Q: The target is the FAD assembly factor SdhE from Candidatus Pelagibacteraceae: MDSNRQNLINKIKYRAQYRGTKEMDLFVYKFVNEIVENLNLEELEDLNKLINLGDEELIKISESKDNQNLSKVIIKLREFKEKY

The starting nanobody, numbered sequentially like the target: QVQLQESGGGLVQAGGSLRLSCAASGSTSNIKGTGWYRQAPGKQRELVAAINIRGNTNYANSVKGRFTISRDNAANTVYLQMNSLKPEDTAVYYCNVDTFSRSRELQEYWGQGTQVTVSS

Folding the sequences together gives this model.
Amino acid sequence: MDSNRQNLINKIKYRAQYRGTKEMDLFVYKFVNEIVENLNLEELEDLNKLINLGDEELIKISESKDNQNLSKVIIKLREFKEKY
Amino acid sequence: QVQLQESGGGLVQAGGSLRLSCAASGSTSNIKGTGWYRQAPGKQRELVAAINIRGNTNYANSVKGRFTISRDNAANTVYLQMNSLKPEDTAVYYCNVDTFSRSRELQEYWGQGTQVTVSS
């Protein structure tokens, strides 16, 4: 098992548990837990950057219809938001 | 704006115990979580244990059952109790806090580090 990948997974999961409101805590926690085990290291770095954003920016991205420069994690975030 | 002071490191034989302390000062009202990280020579810094403002804890698999993180809110201090220490636990241990402010992304603050050395 790649220890660098597992270290990043652990950090992402820890950070996903606290945002600023109970609603955002739950949203981000469920999103991360749905996808995190299926990502490679590069995609995990993308996820880490995404979840470090403030709540307003994260919601804006999740609801955006802009199809330019979509990463796998942004696509997954939009899909998650639609069913959430 | 947050200053962190680690203490409690040192030299210990394998099987022994140490307790690390991380005292926070300055603008502490936006701290959302505190973590202990470690870095051995030539390796990346890794999260060892963390506790957030809701009381949730996280541990690296390599330390589960041996390390316990706790928080004293009155003292603005987070502790890491390290039991059953192994030579592979040898590293510089860093305290880190995560803050969120209303209009900015996550901000991190780091202590200067405390050396833990476990002899065989």
């Amino acid at each position: 098992m790649d220890s660098n990948r597992q270290n990043l997974i652990n950090k992402i999961k820890y950070r996903a548990q606290y945002r600023g409101t109970k609603e955002m805590d739950l949203f981000v926690y469920k999103f991360v837990n749905e996808i995190v085990e299926n990502l490679n290291l590069e995609e995990l770095e993308d996820l880490n950057k995404l979840i470090n954003l403030g709540d307003e920016e994260l919601i804006k991205i999740s609801e955006s219809k802009d199809n330019q420069n979509l990463s796998k994690v942004i696509i997954k975030l939009r899909e998650f938001k639609e069913k959430y | 704006q947050v200053q962190l002071q680690e203490s409690g490191g040192g030299l210990v034989q394998a099987g022994g115990s140490l307790r690390l302390s991380c005292a926070a000062s300055g603008s502490t009202s936006n701290i959302k979580g505190t973590g202990w990280y470690r870095q051995a020579p030539g390796k990346q810094r890794e999260l060892v244990a963390a506790i957030n403002i809701r009381g949730n804890t996280n541990y690296a698999n390599s330390v589960k059952g041996r390390f316990t993180i706790s928080r004293d809110n009155a003292a603005n201090t987070v502790y890491l109790q390290m039991n059953s220490l192994k030579p592979e636990d040898t590293a510089v241990y860093y305290c880190n806090v995560d803050t969120f402010s209303r209009s900015r992304e996550l901000q991190e603050y780091w202590g200067q580090g405390t050396q833990v050395t476990v002899s065989s």

A: All structures and binding outcomes here are computed, and none is measured.

Q: Would you expect A50W/N58Y to loosen the nanobody's hold on the target?

A: Yes, the predicted hold is far looser, so the starting design remains the lead. In CDR2, A50 lies against target Y14, while N58 grazes target Y14 and Q17. The variant cannot be placed reliably. Two added aromatic side chains may crowd this patch, but neither is tested alone.

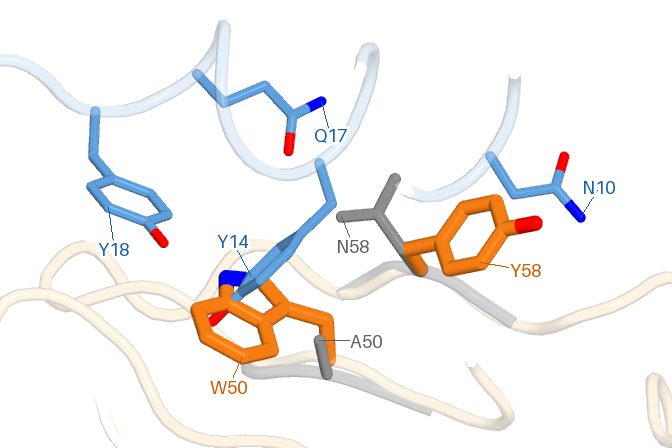
A50W/N58Y overlaid on the earlier pose, with old side chains gray, new ones orange, and target N10, Y14, Q17 and Y18 blue. In every panel, a dashed line is a polar contact in that particular model; only those that persist from model to model count as bonds in the text.

Q: How does R104G look for binding?

A: Poor: predicted binding deteriorates, and the mutation is dropped. This CDR3 position brushes target G54 as arginine, and target L53 through D55 as glycine. Elsewhere, binder L106 loses its backbone hydrogen bond with target N52, and binder L47 leaves target Y14. Glycine's flexibility may unsettle this loop.

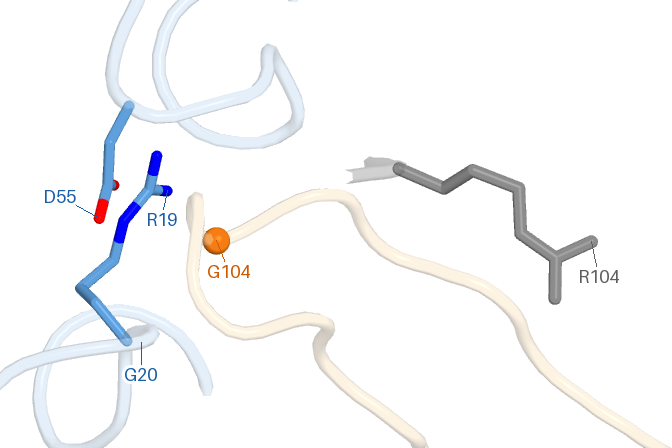
R104G, with the old binder overlaid on the new pose, near target R19, G20 and D55.

Q: Does K32R/G35V/A50G/F100L leave binding intact?

A: No, it severely impairs predicted binding and is discarded. In the lead, K32 of CDR1 meets target Y18, G35 and A50 lie by target Y14, and F100 of CDR3 rests against target R19. No trustworthy complex emerges for the variant, so the damage cannot be localized.

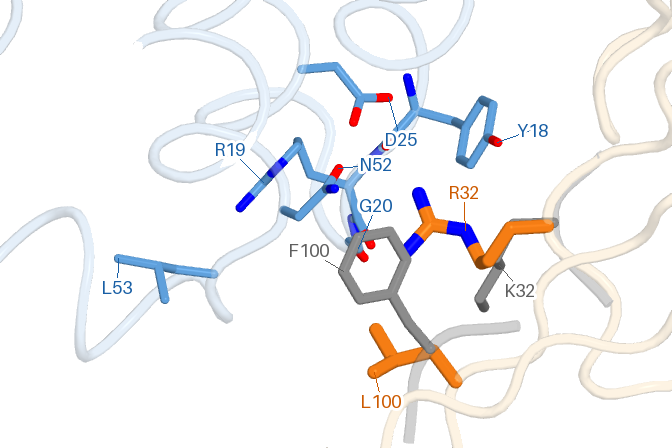
F100L and K32R overlaid on the earlier pose, near target Y18, R19 and D25.

Q: Is N52T/F100R/S103G/E105P an improvement or a regression in binding?

A: A predicted improvement, and it becomes the current lead. In CDR2, binder residue 52 trades target Y18 for Y14 and Q17. In CDR3, R100 still lies against target R19, despite their like charges, and adds hydrogen bonds to the backbone of target Y18, I51 and L53, which phenylalanine's side chain cannot make. Binder G103 gains a backbone hydrogen bond with target D55, and P105 settles against target G54, which glutamate only skims. The credit belongs to the set.

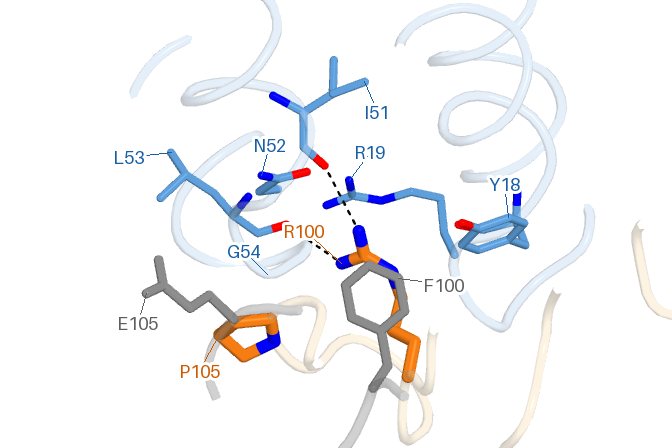
F100R and E105P among target Y18, R19, I51, L53 and G54.

Q: Does G35N/L106M show enhanced affinity over the current lead?

A: No, predicted affinity is greatly diminished, and the lead stays. Binder G35 sits just at target Y14, while L106 of CDR3 nestles among target R15, Y18 and N52. The variant's placement is too uncertain to read. Asparagine may lack room, or methionine may fit the leucine's site poorly.

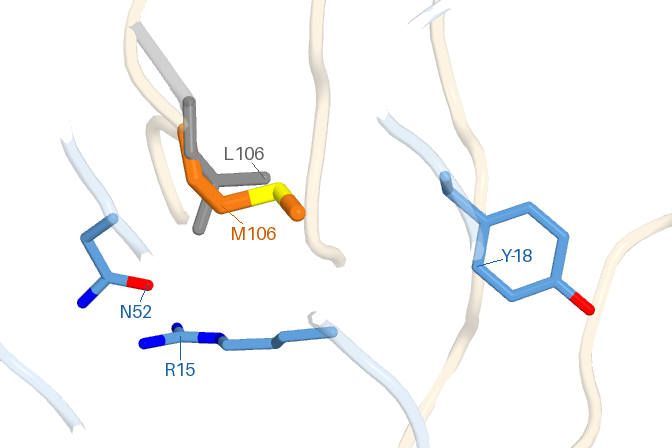
L106M beside target R15, Y18 and N52.

Q: Would you expect R104G to loosen the current lead's hold?

A: No, here it tightens the predicted hold and is kept. The position remains at the fringe, near target G54 and now L53. Binder R100 gains side-chain contact with target Y18, while binder G33 loses a backbone hydrogen bond to target Y14. The same mutation hurts the starting design, so its value depends on context; perhaps glycine suits a loop that now contains G103 and P105.

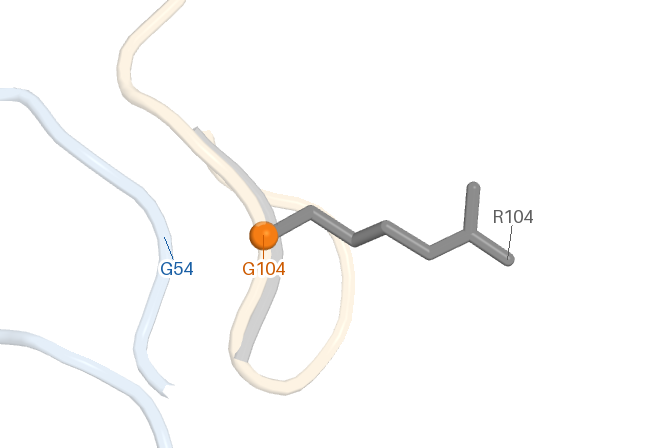
R104G beside target G54.

Q: How does D98N/R100G/S101K/G104R look for binding?

A: Very poor: predicted binding falls sharply, and these CDR3 mutations are rejected. N98 keeps aspartate's hydrogen bonds to target Y14 and Y18 but, being neutral, loses the salt bridge with target R15. G100 gives up all of arginine's contacts, while K101 and R104 remain peripheral. The losses at 98 and 100 are plausible causes, though not separable.

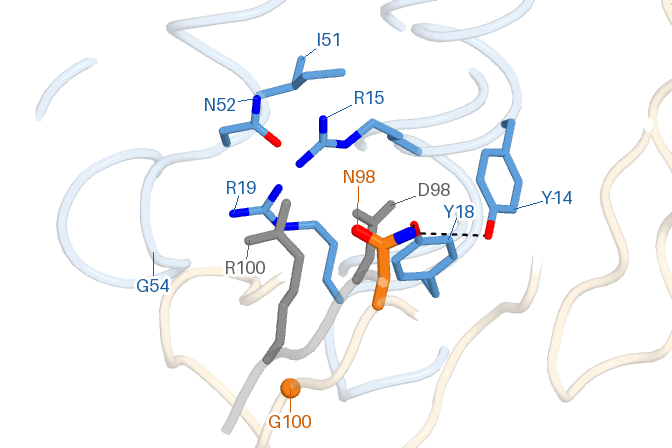
D98N and R100G near target Y14, R15, Y18, R19 and I51.

Q: Does T34S/L106I leave binding intact?

A: No, predicted binding is badly impaired, and the lead stands. S34 in CDR1 retains the backbone hydrogen bond to target Y14, and I106 retains leucine's partners, target R15, Y18 and N52. Binder D98 loses its hydrogen bond to target Y14, but the contacts hardly explain so large a drop.

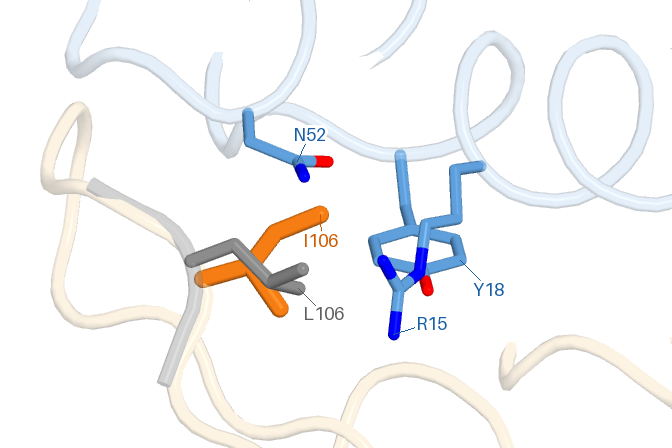
L106I beside target R15, Y18 and N52.

Q: For binding, is R54S/L106Q an improvement or a regression?

A: A large predicted regression, so it is set aside. In CDR2, R54 has only a faint contact with target D25, and serine has none that lasts. Q106 keeps target R15 and the backbone bond with target N52, but no longer fits against Y18 and N52. A polar amide probably replaces leucine's nonpolar surface poorly, though R54S may contribute.

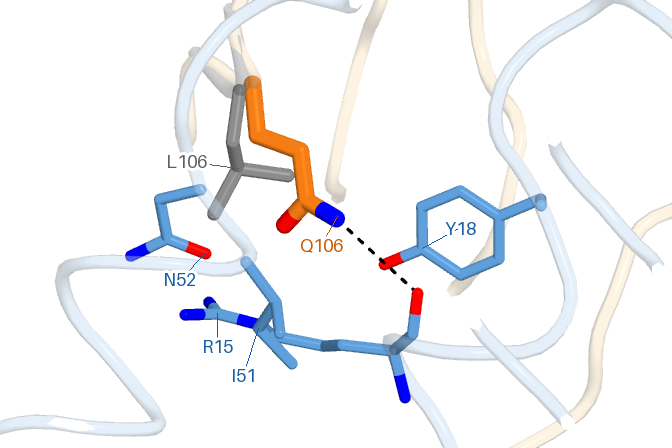
L106Q near target R15, Y18, I51 and N52.

Q: Does R54H/R100E show enhanced affinity?

A: No, computed affinity is much lower, and the lead is unchanged. H54 gains hydrogen bonds to target D25 and the R19 backbone, but E100 disengages, and binder G103 and P105 lose target D55 and G54. Glutamate might seem a natural partner for target R19, yet it cannot donate hydrogen bonds to backbone carbonyls, which may matter more.

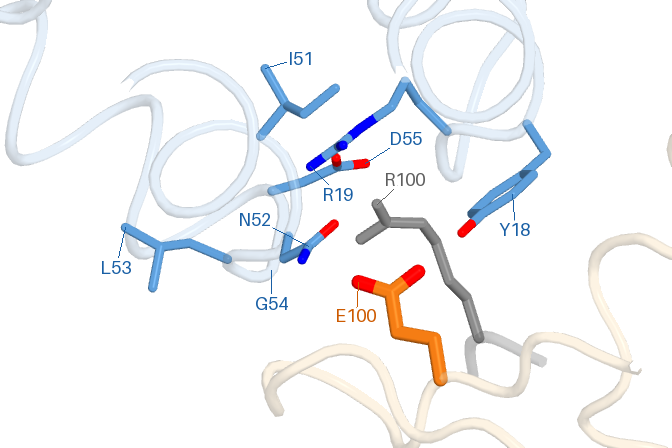
R100E near target Y18, R19, I51, L53 and D55.

Q: Would you expect S101R/R102G to loosen the hold?

A: No, the predicted hold tightens, making this the current lead. In CDR3, residue 101 loses its slight touch on target R19, while G102 edges up to target R19 and G20. Binder N58 gains a hydrogen bond to target Q17, and R100 swaps side-chain contact with target Y18 for a bond to its backbone. The benefit may come indirectly, through loop shape.

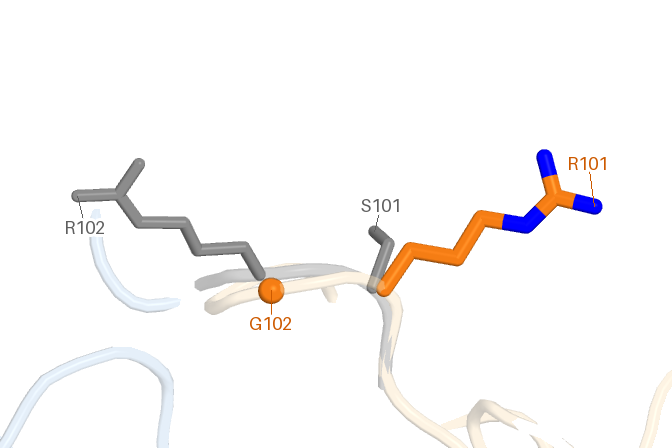
R102G and S101R, with no target residue close enough to be drawn.

Q: How does L106F look for binding?

A: Very poor: predicted binding deteriorates steeply, so leucine stays. Phenylalanine keeps target Y18 and N52 but trades R15 for R19. Although binder R100 gains a salt bridge with target D55, binder T52, N56 and N58 all lose target Q17. This mutation comes alone, so the cost is its own; the larger ring may shift how the nanobody sits.

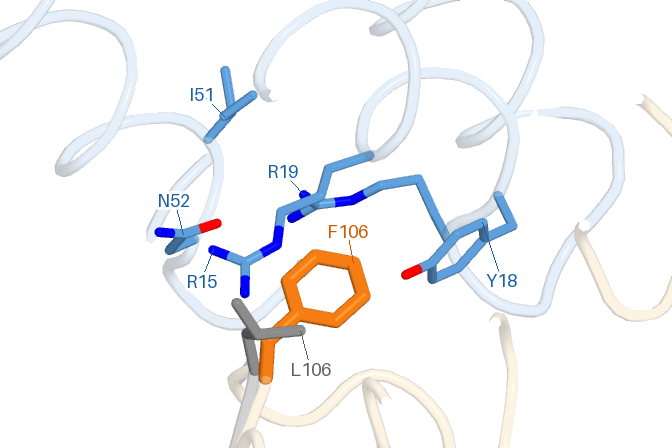
L106F among target R15, Y18, R19 and N52.

Q: Does N58I/R100Y leave binding intact?

A: No, predicted binding suffers heavily, and neither mutation is kept. I58 touches target N10 and Y14 but cannot make asparagine's hydrogen bond to target Q17. Y100 engages target R19, G54 and D55, yet abandons the backbone of target Y18, I51 and L53. The new contacts apparently do not compensate.

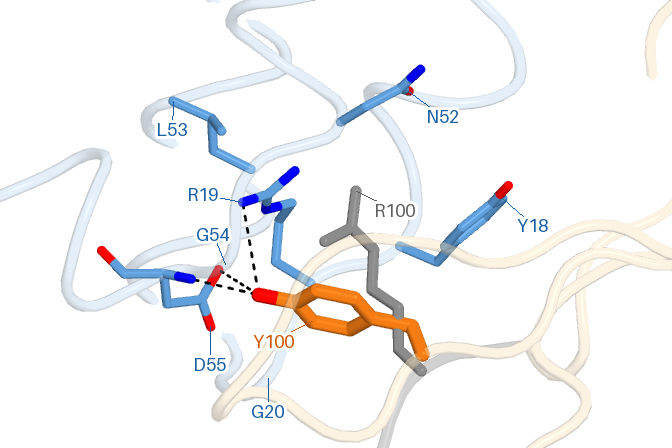
R100Y near target Y18, R19, L53, G54 and D55.

Q: Is N56E/P105F a binding improvement or a regression?

A: A predicted regression, so the lead holds. In CDR2, E56 loses asparagine's hydrogen bond to target Q17, as does nearby binder N58. F105 moves from target G54 to N52 and L53. Removing proline may also relax a useful constraint on CDR3.

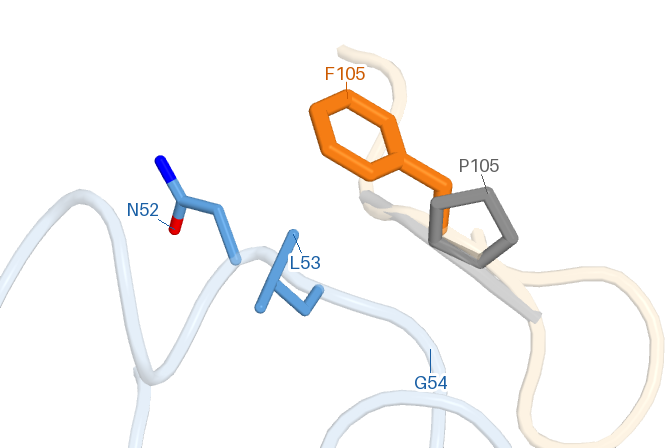
P105F beside target N52, L53 and G54.

Q: Does Y59T/D98W show enhanced affinity?

A: Yes, predicted affinity is enhanced, and this becomes the current lead. In CDR2, residue 59 loses only a glancing contact with target N10. W98 gives up the salt bridge with target R15 and the hydrogen bond to Y18, but keeps the bond to Y14 and lies against all three. Binder T52, I53 and R54 close around target Y18, while contacts with target Q17 and D25 are lost. Tryptophan's broad ring plausibly repays the missing charge, as asparagine could not, although Y59T may also help.

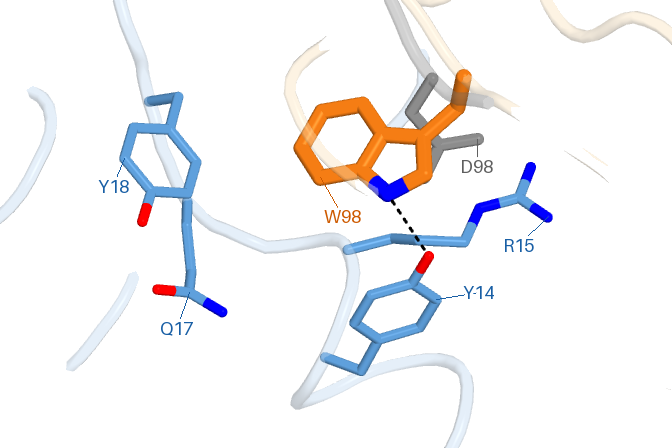
D98W among target Y14, R15, Q17 and Y18.

Q: Would you expect R54G/R100M to loosen the hold?

A: Yes, the predicted hold loosens greatly, and the lead remains. G54 in the binder keeps just a trace of arginine's contact with target Y18. M100 still lies against target R19 but cannot bond to the backbone of target I51 and L53. Either loss could be responsible.

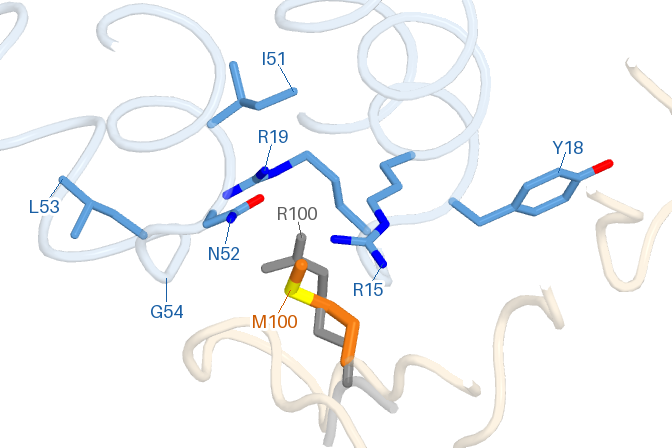
R100M near target Y18, R19, I51 and L53.

Q: Which design is best overall?

A: The Y59T/D98W lead, which also carries N52T, F100R, S101R, R102G, S103G, R104G and E105P. Its complex is confidently modelled, with predicted binding far better than at the start. Its sequence is: QVQLQESGGGLVQAGGSLRLSCAASGSTSNIKGTGWYRQAPGKQRELVAAITIRGNTNTANSVKGRFTISRDNAANTVYLQMNSLKPEDTAVYYCNVWTRRGGGPLQEYWGQGTQVTVSS

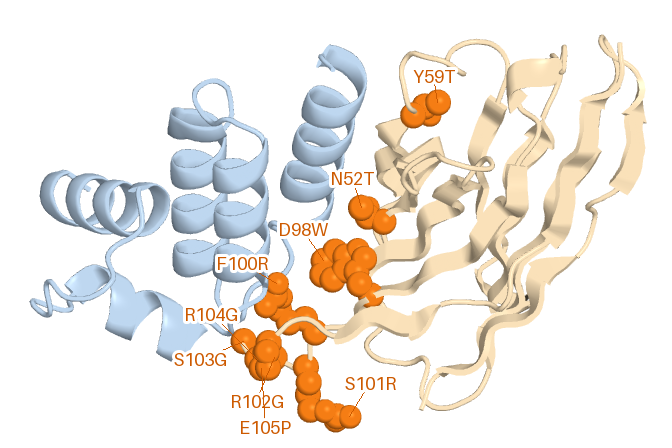
The final complex, with the target pale blue, the binder pale orange, and side chains that differ from the start as orange spheres.

Q: What does this target want from a binder?

A: The predictions favor covering target Y14, R15 and Y18 with a broad aromatic side chain at binder 98, supported by K32, T34, a small A50, and CDR2 residues 52 to 54. Binder E108 supplies a salt bridge to target R15, and framework L47 meets target N7 and K11.

Along target I51 through D55, they favor backbone hydrogen bonds, from the R100 side chain and the main chain of binder G103 and L106, in a loop with glycines at 102 to 104 and proline at 105.

They disfavor replacing R100 or L106, since every such variant fares far worse, though only L106F isolates the cause. Added bulk at binder 35 or 50 also looks risky, on evidence from combined mutations alone.